Scientist: The target is a tail terminator protein from a Caudoviricetes phage, or possibly one domain of it: MSDPYAELVSYLHEAGQVVYTELPHDAPLHRLPCIDLQPAGPDVRLGGLNALGGDLVSIDVDLYVPVAYWQAGKAAEHARALRHHLSRFRIQSMCVVDVTRPKKLPDRNEHIRRLGMTATLAVMA

The starting binder is a nanobody, numbered sequentially along its chain: QVQLQESGGGLVQPGGSLRLSCAASGSSISIYNMGWYRQPPGKQREWVATIYDDGTTYYADSVKGRFAISRDNAKNTVYLQMNDLKPEDTAVYYCNAKYLLSVSWGQGTQVTVSS

Computed backbone of the complex, before any changes:
Amino acid sequence: MSDPYAELVSYLHEAGQVVYTELPHDAPLHRLPCIDLQPAGPDVRLGGLNALGGDLVSIDVDLYVPVAYWQAGKAAEHARALRHHLSRFRIQSMCVVDVTRPKKLPDRNEHIRRLGMTATLAVMA
Amino acid sequence: QVQLQESGGGLVQPGGSLRLSCAASGSSISIYNMGWYRQPPGKQREWVATIYDDGTTYYADSVKGRFAISRDNAKNTVYLQMNDLKPEDTAVYYCNAKYLLSVSWGQGTQVTVSS
Repeated sequence: MSDPYAELVSYLHEAGQVVYTELPHDAPLHRLPCIDLQPAGPDVRLGGLNALGGDLVSIDVDLYVPVAYWQAGKAAEHARALRHHLSRFRIQSMCVVDVTRPKKLPDRNEHIRRLGMTATLAVMA
Repeated sequence: QVQLQESGGGLVQPGGSLRLSCAASGSSISIYNMGWYRQPPGKQREWVATIYDDGTTYYADSVKGRFAISRDNAKNTVYLQMNDLKPEDTAVYYCNAKYLLSVSWGQGTQVTVSS
């Protein structure tokens, strides 16, 4: 059974992105921009709504950037490009079916800004 | 898409210096974060230094104080000044350019530090 996190990490790595699956507290500044992937609530079974025989798995995709990158408008552009790229993810066992509009997340420190989006994957049983 | 070509590698004695160049074509590097990486013989490629589009620099601990990355946007070129070279610095050195989801790599230049 394919792990949607591992597959998404691989897909993003192929696009040259720095990806974490653990919450970075003090993400090293030289690794920015980077992406953090986190679970976005429980998986939803498809059987009742679409009878597709699988799950909807939602993953929070958070883009971390330096303040200068944000102030230059590059964060919004990067998040838009990332959203588009995620929307094209498809392999034999799963595909992205939705990606929410990027939104600003609360600041954790004065050096880093964050944009978040949620990717929903249809994962076959 | 930006194309990158490294140059300036060679054979040098321990304690010596080299300056690597990464010439870009096809696009201005002014918008790119630029980096130097190296691949020692029989080992995985490792990060050496980064220079952001705003000029901010970062270095791997193993080269801090000995290497200096710089950019000349007018010449569309990134440099790596390597001082006090050691045998463990022997590697193929690669530059890269990153902008959003776009990543370009050069072909590499060999640096050999040996007596």

Where do they meet?

Colleague: All the structures and binding effects here are predictions, with no experimental measurement behind them. The site combines a helical face, including target K74, E77, H78, A81, L82 and H85, with loops around G16–Q17 and L29–P33. The binder's CDR3 lies against that face and G16–Q17. In CDR2, D53 forms a salt bridge with target K74, while Y52 and Y58 meet the L29–P33 loop, joined by framework W47.

Scientist: Does L100N in the binder weaken binding?

Colleague: Yes, the predicted loss is large. In the parent, our best design so far, this CDR3 leucine rests against target E77 and H78, and its backbone hydrogen-bonds to Q17. The mutant cannot be placed reliably. A short polar amide probably covers that surface poorly.

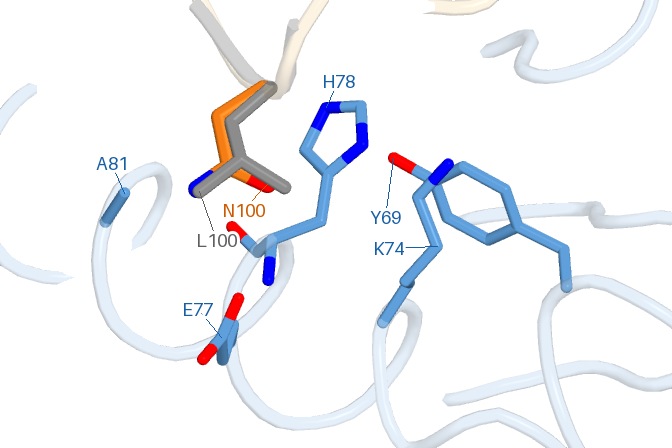
L100N near target K74, E77 and H78, with the old side chain gray, the new one orange and target residues blue. Throughout, dashed lines are the polar contacts of just the one model drawn; the text counts only contacts that most of the models share.

Scientist: Does L101H tighten or loosen the complex?

Colleague: It loosens the modelled complex greatly. Binder L101 lies against target Q17, A81, L82 and H85, and with histidine no dependable arrangement emerges. The patch around A81 and L82 may offer little to satisfy a polar ring.

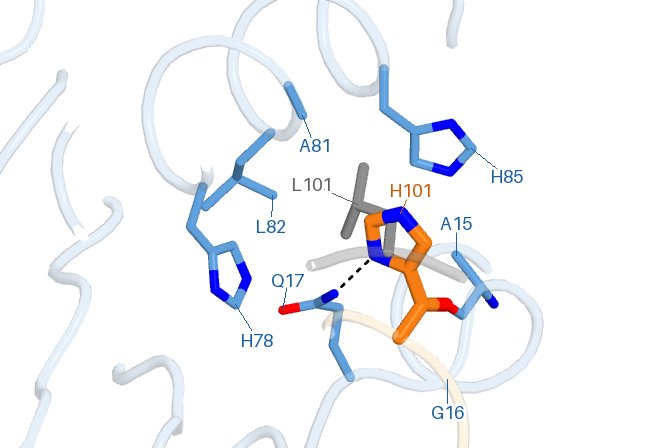
L101H beside target Q17, A81, L82 and H85.

Scientist: Could you help me understand how L100Q affects recognition?

Colleague: Predicted recognition suffers, though less than with asparagine. Leucine's contacts with target E77 and H78 again give way to an uncertain placement. Both amides losing suggests that polarity is the trouble.

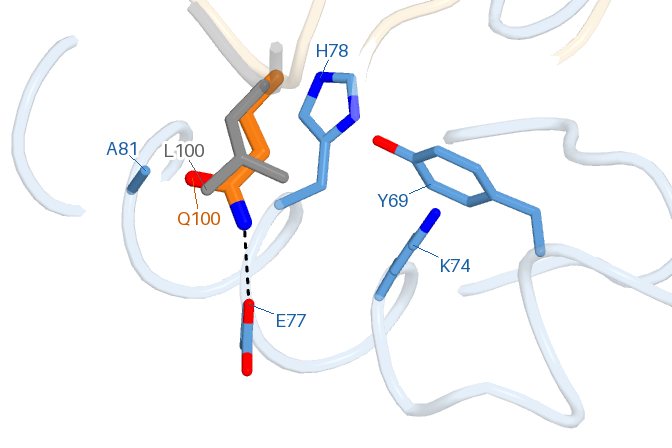
L100Q near target K74, E77 and H78.

Scientist: How would L100M change engagement with the target?

Colleague: It strengthens predicted engagement, and this mutant becomes the parent. Methionine keeps the backbone bond to target Q17 and the contacts with E77 and H78, and also reaches K74, although binder I31 loses its backbone bond to that lysine. A flexible, nonpolar chain plausibly fits along the hydrocarbon parts of these residues.

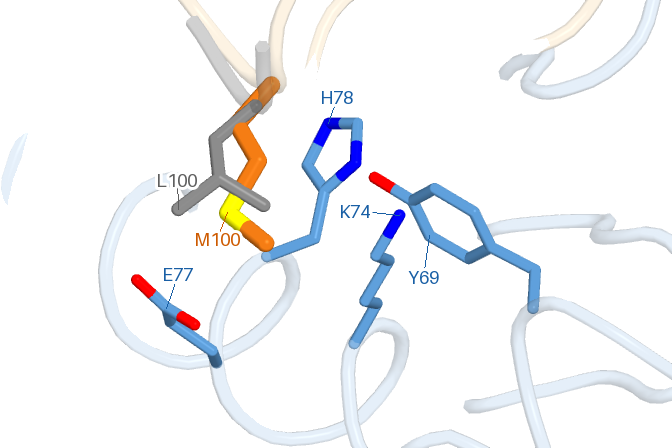
L100M with target Y69, K74, E77 and H78.

Scientist: Y58Q would impair recognition. True?

Colleague: True, and severely in the prediction. Binder Y58 lies against target L29 and H30, whereas the glutamine mutant has no trustworthy position on the target. That loop seems to need the broad surface of a ring.

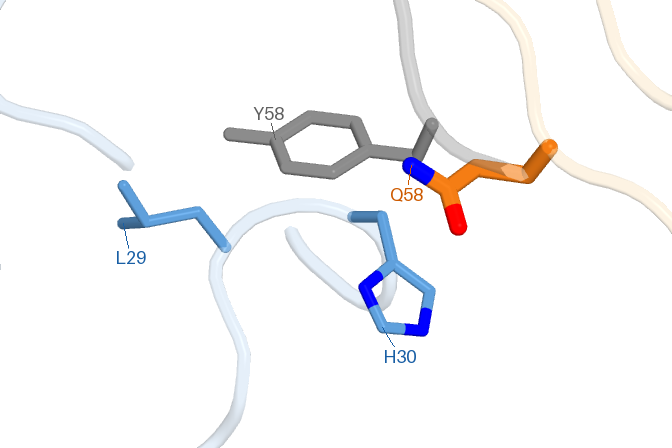
Y58Q beside target L29 and H30.

Scientist: Does K98R/L101F weaken binding?

Colleague: No, predicted binding strengthens, and both mutations go into the parent. Binder K98 only grazes target G16 and V18, while arginine hydrogen-bonds to the G16 backbone. Phenylalanine keeps leucine's contacts with A15, Q17, A81, L82 and H85 and adds H78. Binder Y52 and Y99 also gain contact with target H30 and K74, respectively. Either mutation could contribute, and this mutant cannot separate them.

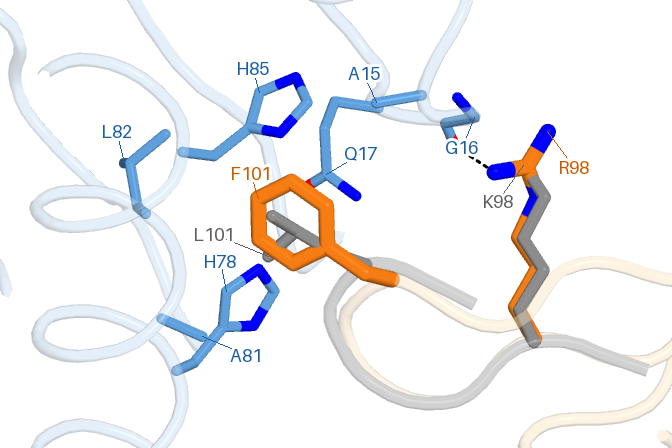
K98R/L101F with target A15, G16, Q17, H78, A81, L82 and H85.

Scientist: Is the complex tighter or looser with N33F?

Colleague: Looser, in the model. Binder N33, in CDR1, just brushes target L32 and P33, while phenylalanine sits against both and reaches P66 and Y69. However, binder Y52 loses contact with target H30, and R98 switches its backbone partner from G16 to P33. The ring may disturb its neighbours by more than its new contacts are worth.

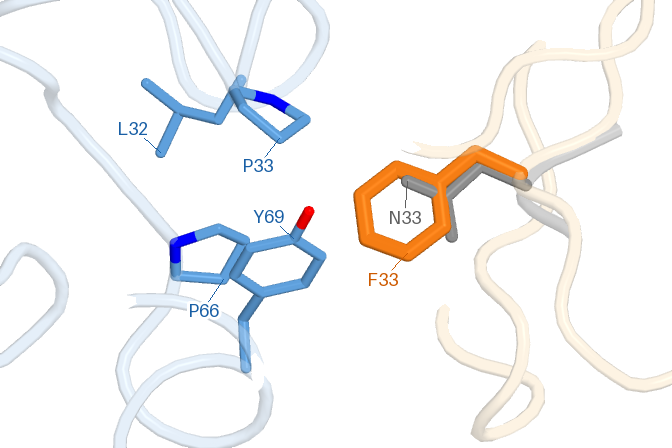
N33F with target L32, P33, P66 and Y69.

Scientist: What does N33D/Y58F do to recognition?

Colleague: Recognition is expected to suffer, so the parent stays. Aspartate, like asparagine, hardly meets target P33, and phenylalanine keeps tyrosine's contacts with L29 and H30. The contacts don't explain the loss, which could come from the new charge, the missing hydroxyl or both.

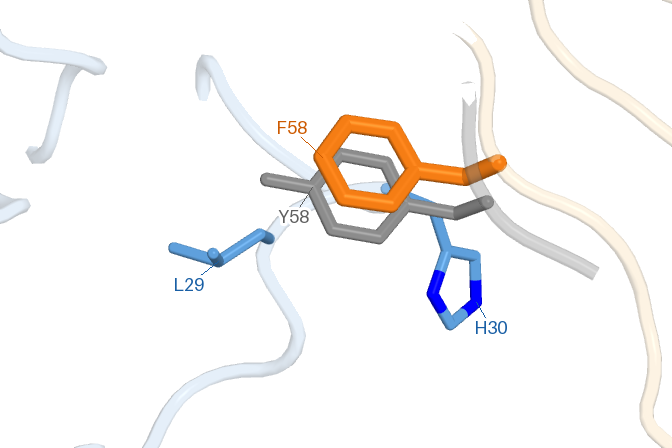
Y58F, from N33D/Y58F, beside target L29 and H30.

Scientist: How would T50W/Y58V change engagement?

Colleague: It sharply weakens predicted engagement. In the parent, binder T50 skims target H30, and Y58 covers L29 and H30. The mutant has no reliable placement. Tryptophan may crowd the loop and valine may leave it uncovered, but neither can be blamed alone.

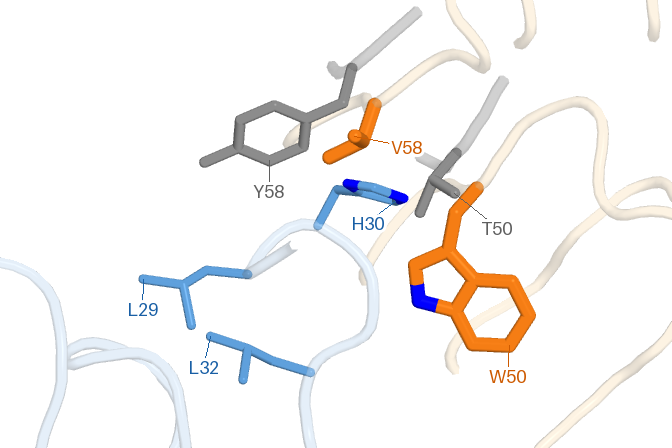
T50W/Y58V near target L29, H30 and L32.

Scientist: Is it true that V103T would impair recognition?

Colleague: Yes, according to the prediction. Binder V103 rests on target G16, and threonine trades that packing for a hydrogen bond to its backbone. Binder R98 meanwhile shifts its bond from G16 to P33. The new hydrogen bond apparently doesn't repay what is lost.

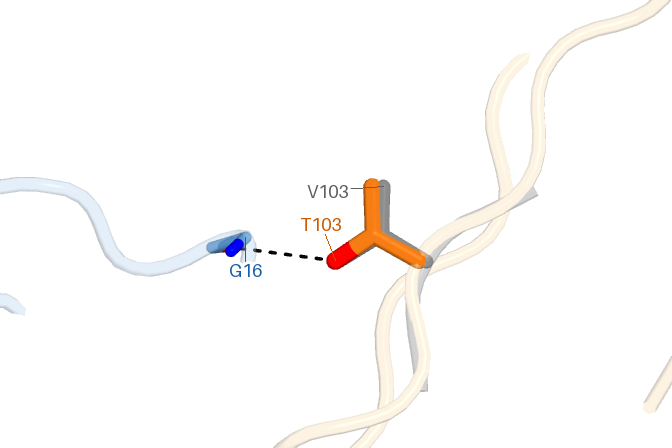
V103T beside target G16.

Scientist: Does N33I/M100A weaken binding?

Colleague: No, predicted binding is about the same, and the parent is kept. Isoleucine makes firmer contact with target P33 than asparagine does. Alanine gives up methionine's contacts with K74 and E77 but retains H78, and its backbone bonds to Y69 as well as Q17. Binder Y99 picks up E77, and R98 again moves from G16 to P33. Gains and losses may cancel, so this doesn't show that alanine alone is harmless.

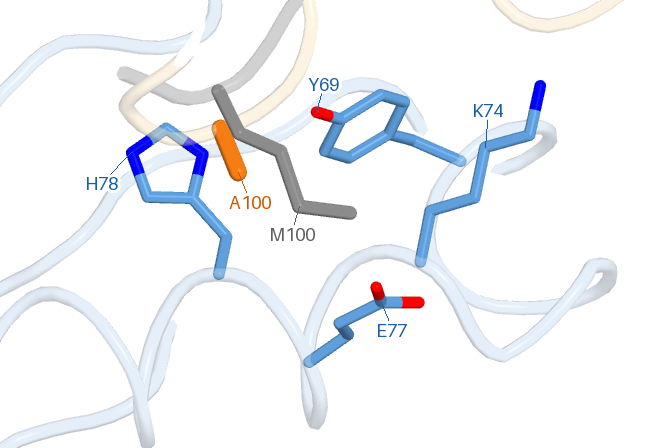
M100A, from N33I/M100A, with target Y69, K74, E77 and H78.

Scientist: Does Y58E tighten or loosen the complex?

Colleague: It loosens the computed complex considerably. Tyrosine's contacts with target L29 and H30 vanish, and glutamate only grazes R31. Binder W47 and Y52 also lose H30, and Y52 loses its bond to the L29 backbone, despite new CDR3 contacts with target L12 and A15. The ring at 58 seems to support this whole cluster.

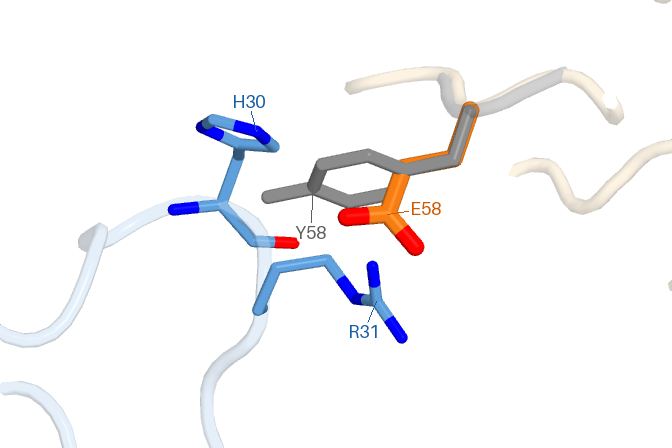
Y58E near target H30 and R31, with the old binder laid onto the new pose.

Scientist: I wonder how V103N affects recognition.

Colleague: Predicted recognition improves, making this the parent. Asparagine hydrogen-bonds to the target G16 backbone while preserving the packing that threonine loses, which may explain their different outcomes. Binder T50 gains a bond to the H30 backbone, and R98 leaves G16 to bond with the P33 backbone and lie against V18. F101 loses contact with target H78.

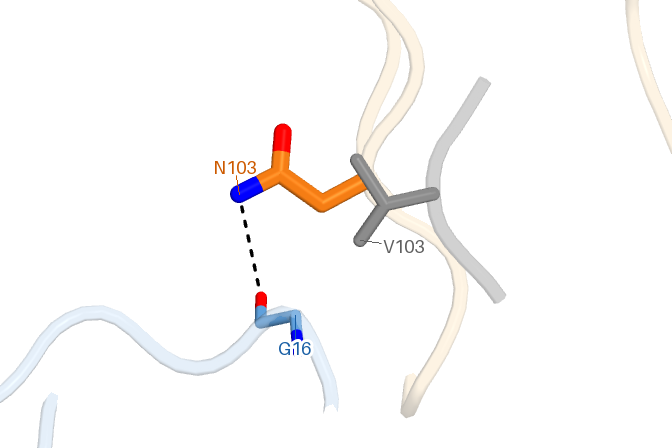
V103N beside target G16.

Scientist: How would going back with F101L change engagement?

Colleague: It weakens modelled engagement. Leucine retains target Q17, A81 and H85 but loses A15 and L82. Binder T50's bond to H30 and Y99's contact with K74 also go. This isolates a benefit of phenylalanine in the current parent, probably from filling the patch more fully.

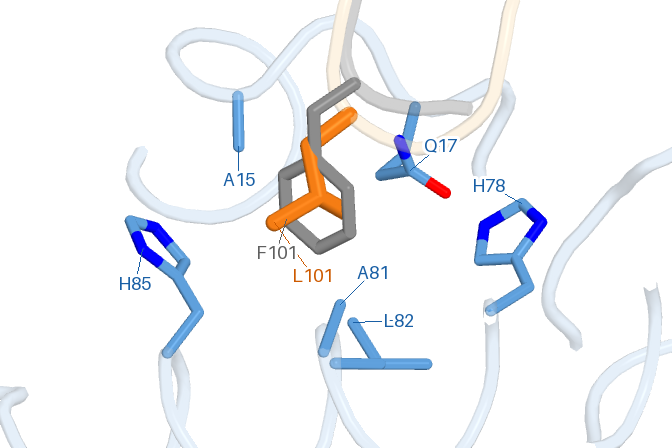
F101L with target A15, Q17, A81, L82 and H85.

Scientist: F101A would impair recognition. True?

Colleague: True, the predicted damage is large. The binder adopts a different pose, with alanine away from phenylalanine's patch and only skimming target L32, P33 and Y69. A bulky nonpolar side chain here appears to anchor the binder's orientation.

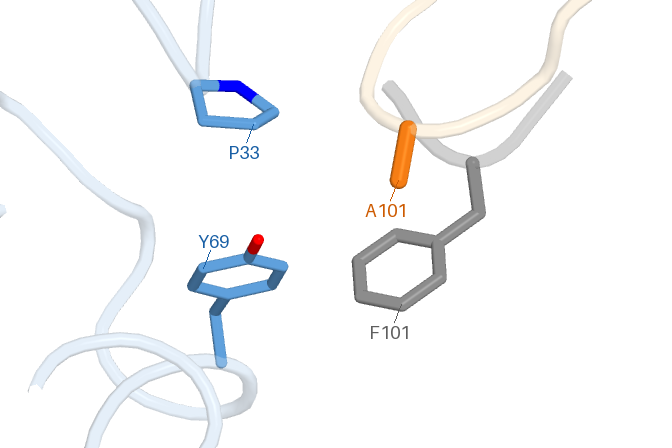
F101A near target P33 and Y69, with the old binder laid onto the new pose.

Scientist: Does Y52W weaken binding?

Colleague: Yes, by a wide margin in the prediction. Binder Y52 hydrogen-bonds to the backbone of target L29 and L32 and nestles against H30 and L32. Tryptophan loses all of that and meets P66 instead. Binder T50, R98 and M100 lose contacts too, though F101 regains target H78. A bigger ring without the hydroxyl seems unable to fit the loop in the same way.

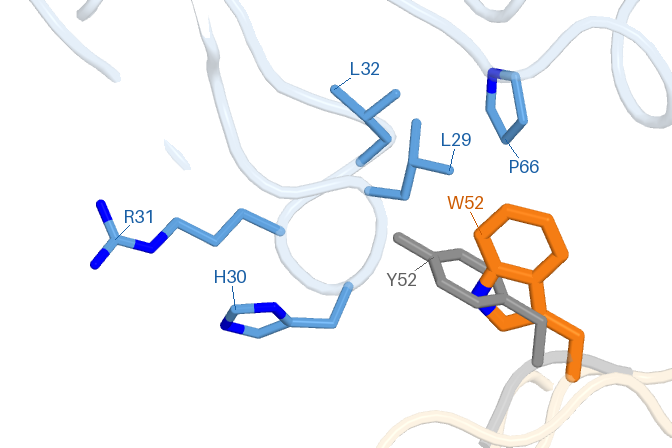
Y52W with target L29, H30, L32 and P66.

Scientist: And does Y52G tighten or loosen the complex?

Colleague: The modelled complex is much looser. Glycine keeps no stable contact with the target, and binder T50 loses its bond to H30, though F101 again reaches H78. With both larger and smaller residues losing, tyrosine's particular shape and hydrogen bonding likely matter.

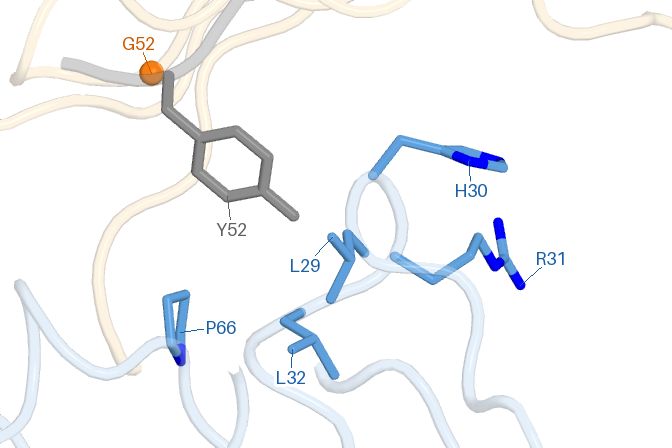
Y52G near target L29, H30 and L32.

Scientist: Which design comes out best overall?

Colleague: The one carrying K98R/L100M/L101F/V103N. It is predicted to bind far better than the start, with a confidently modelled interface. Its sequence is: QVQLQESGGGLVQPGGSLRLSCAASGSSISIYNMGWYRQPPGKQREWVATIYDDGTTYYADSVKGRFAISRDNAKNTVYLQMNDLKPEDTAVYYCNARYMFSNSWGQGTQVTVSS

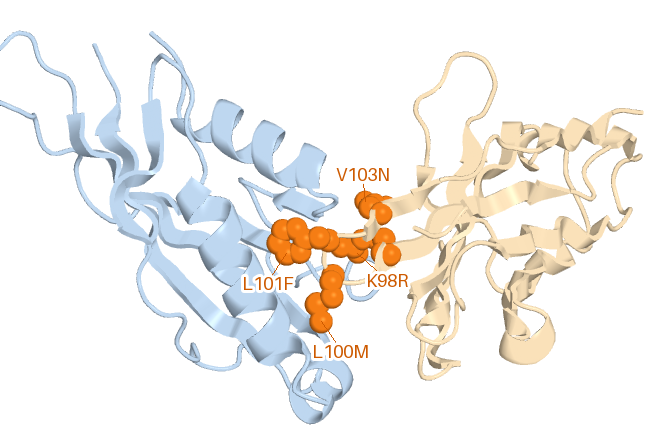
The whole final complex, with the target pale blue, the binder pale orange and the side chains that differ from the start as orange spheres.

Scientist: So what does this target want from a binder?

Colleague: The predictions favor nonpolar CDR3 side chains on the helical face: phenylalanine at 101 against target A15, Q17, A81, L82 and H85, and methionine at 100 along Y69, K74, E77 and H78. At 103 they favor asparagine, which both touches G16 and bonds to its backbone. Binder R98 bonds to the backbone of target R31 and P33, though its own contribution is never isolated.

On the L29–P33 loop, they favor keeping the binder's tyrosines, Y52 for its fit and hydrogen bonds and Y58 for covering L29 and H30. Binder W47 and T50 at target H30, and D53 and Y99 at target K74, complete the interface, though none is changed on its own.

They disfavor amides at 100, histidine or smaller side chains at 101, threonine at 103, phenylalanine at 33, and the replacements tried for either CDR2 tyrosine. An added contact or hydrogen bond is no guarantee of better predicted binding, particularly when it displaces existing packing.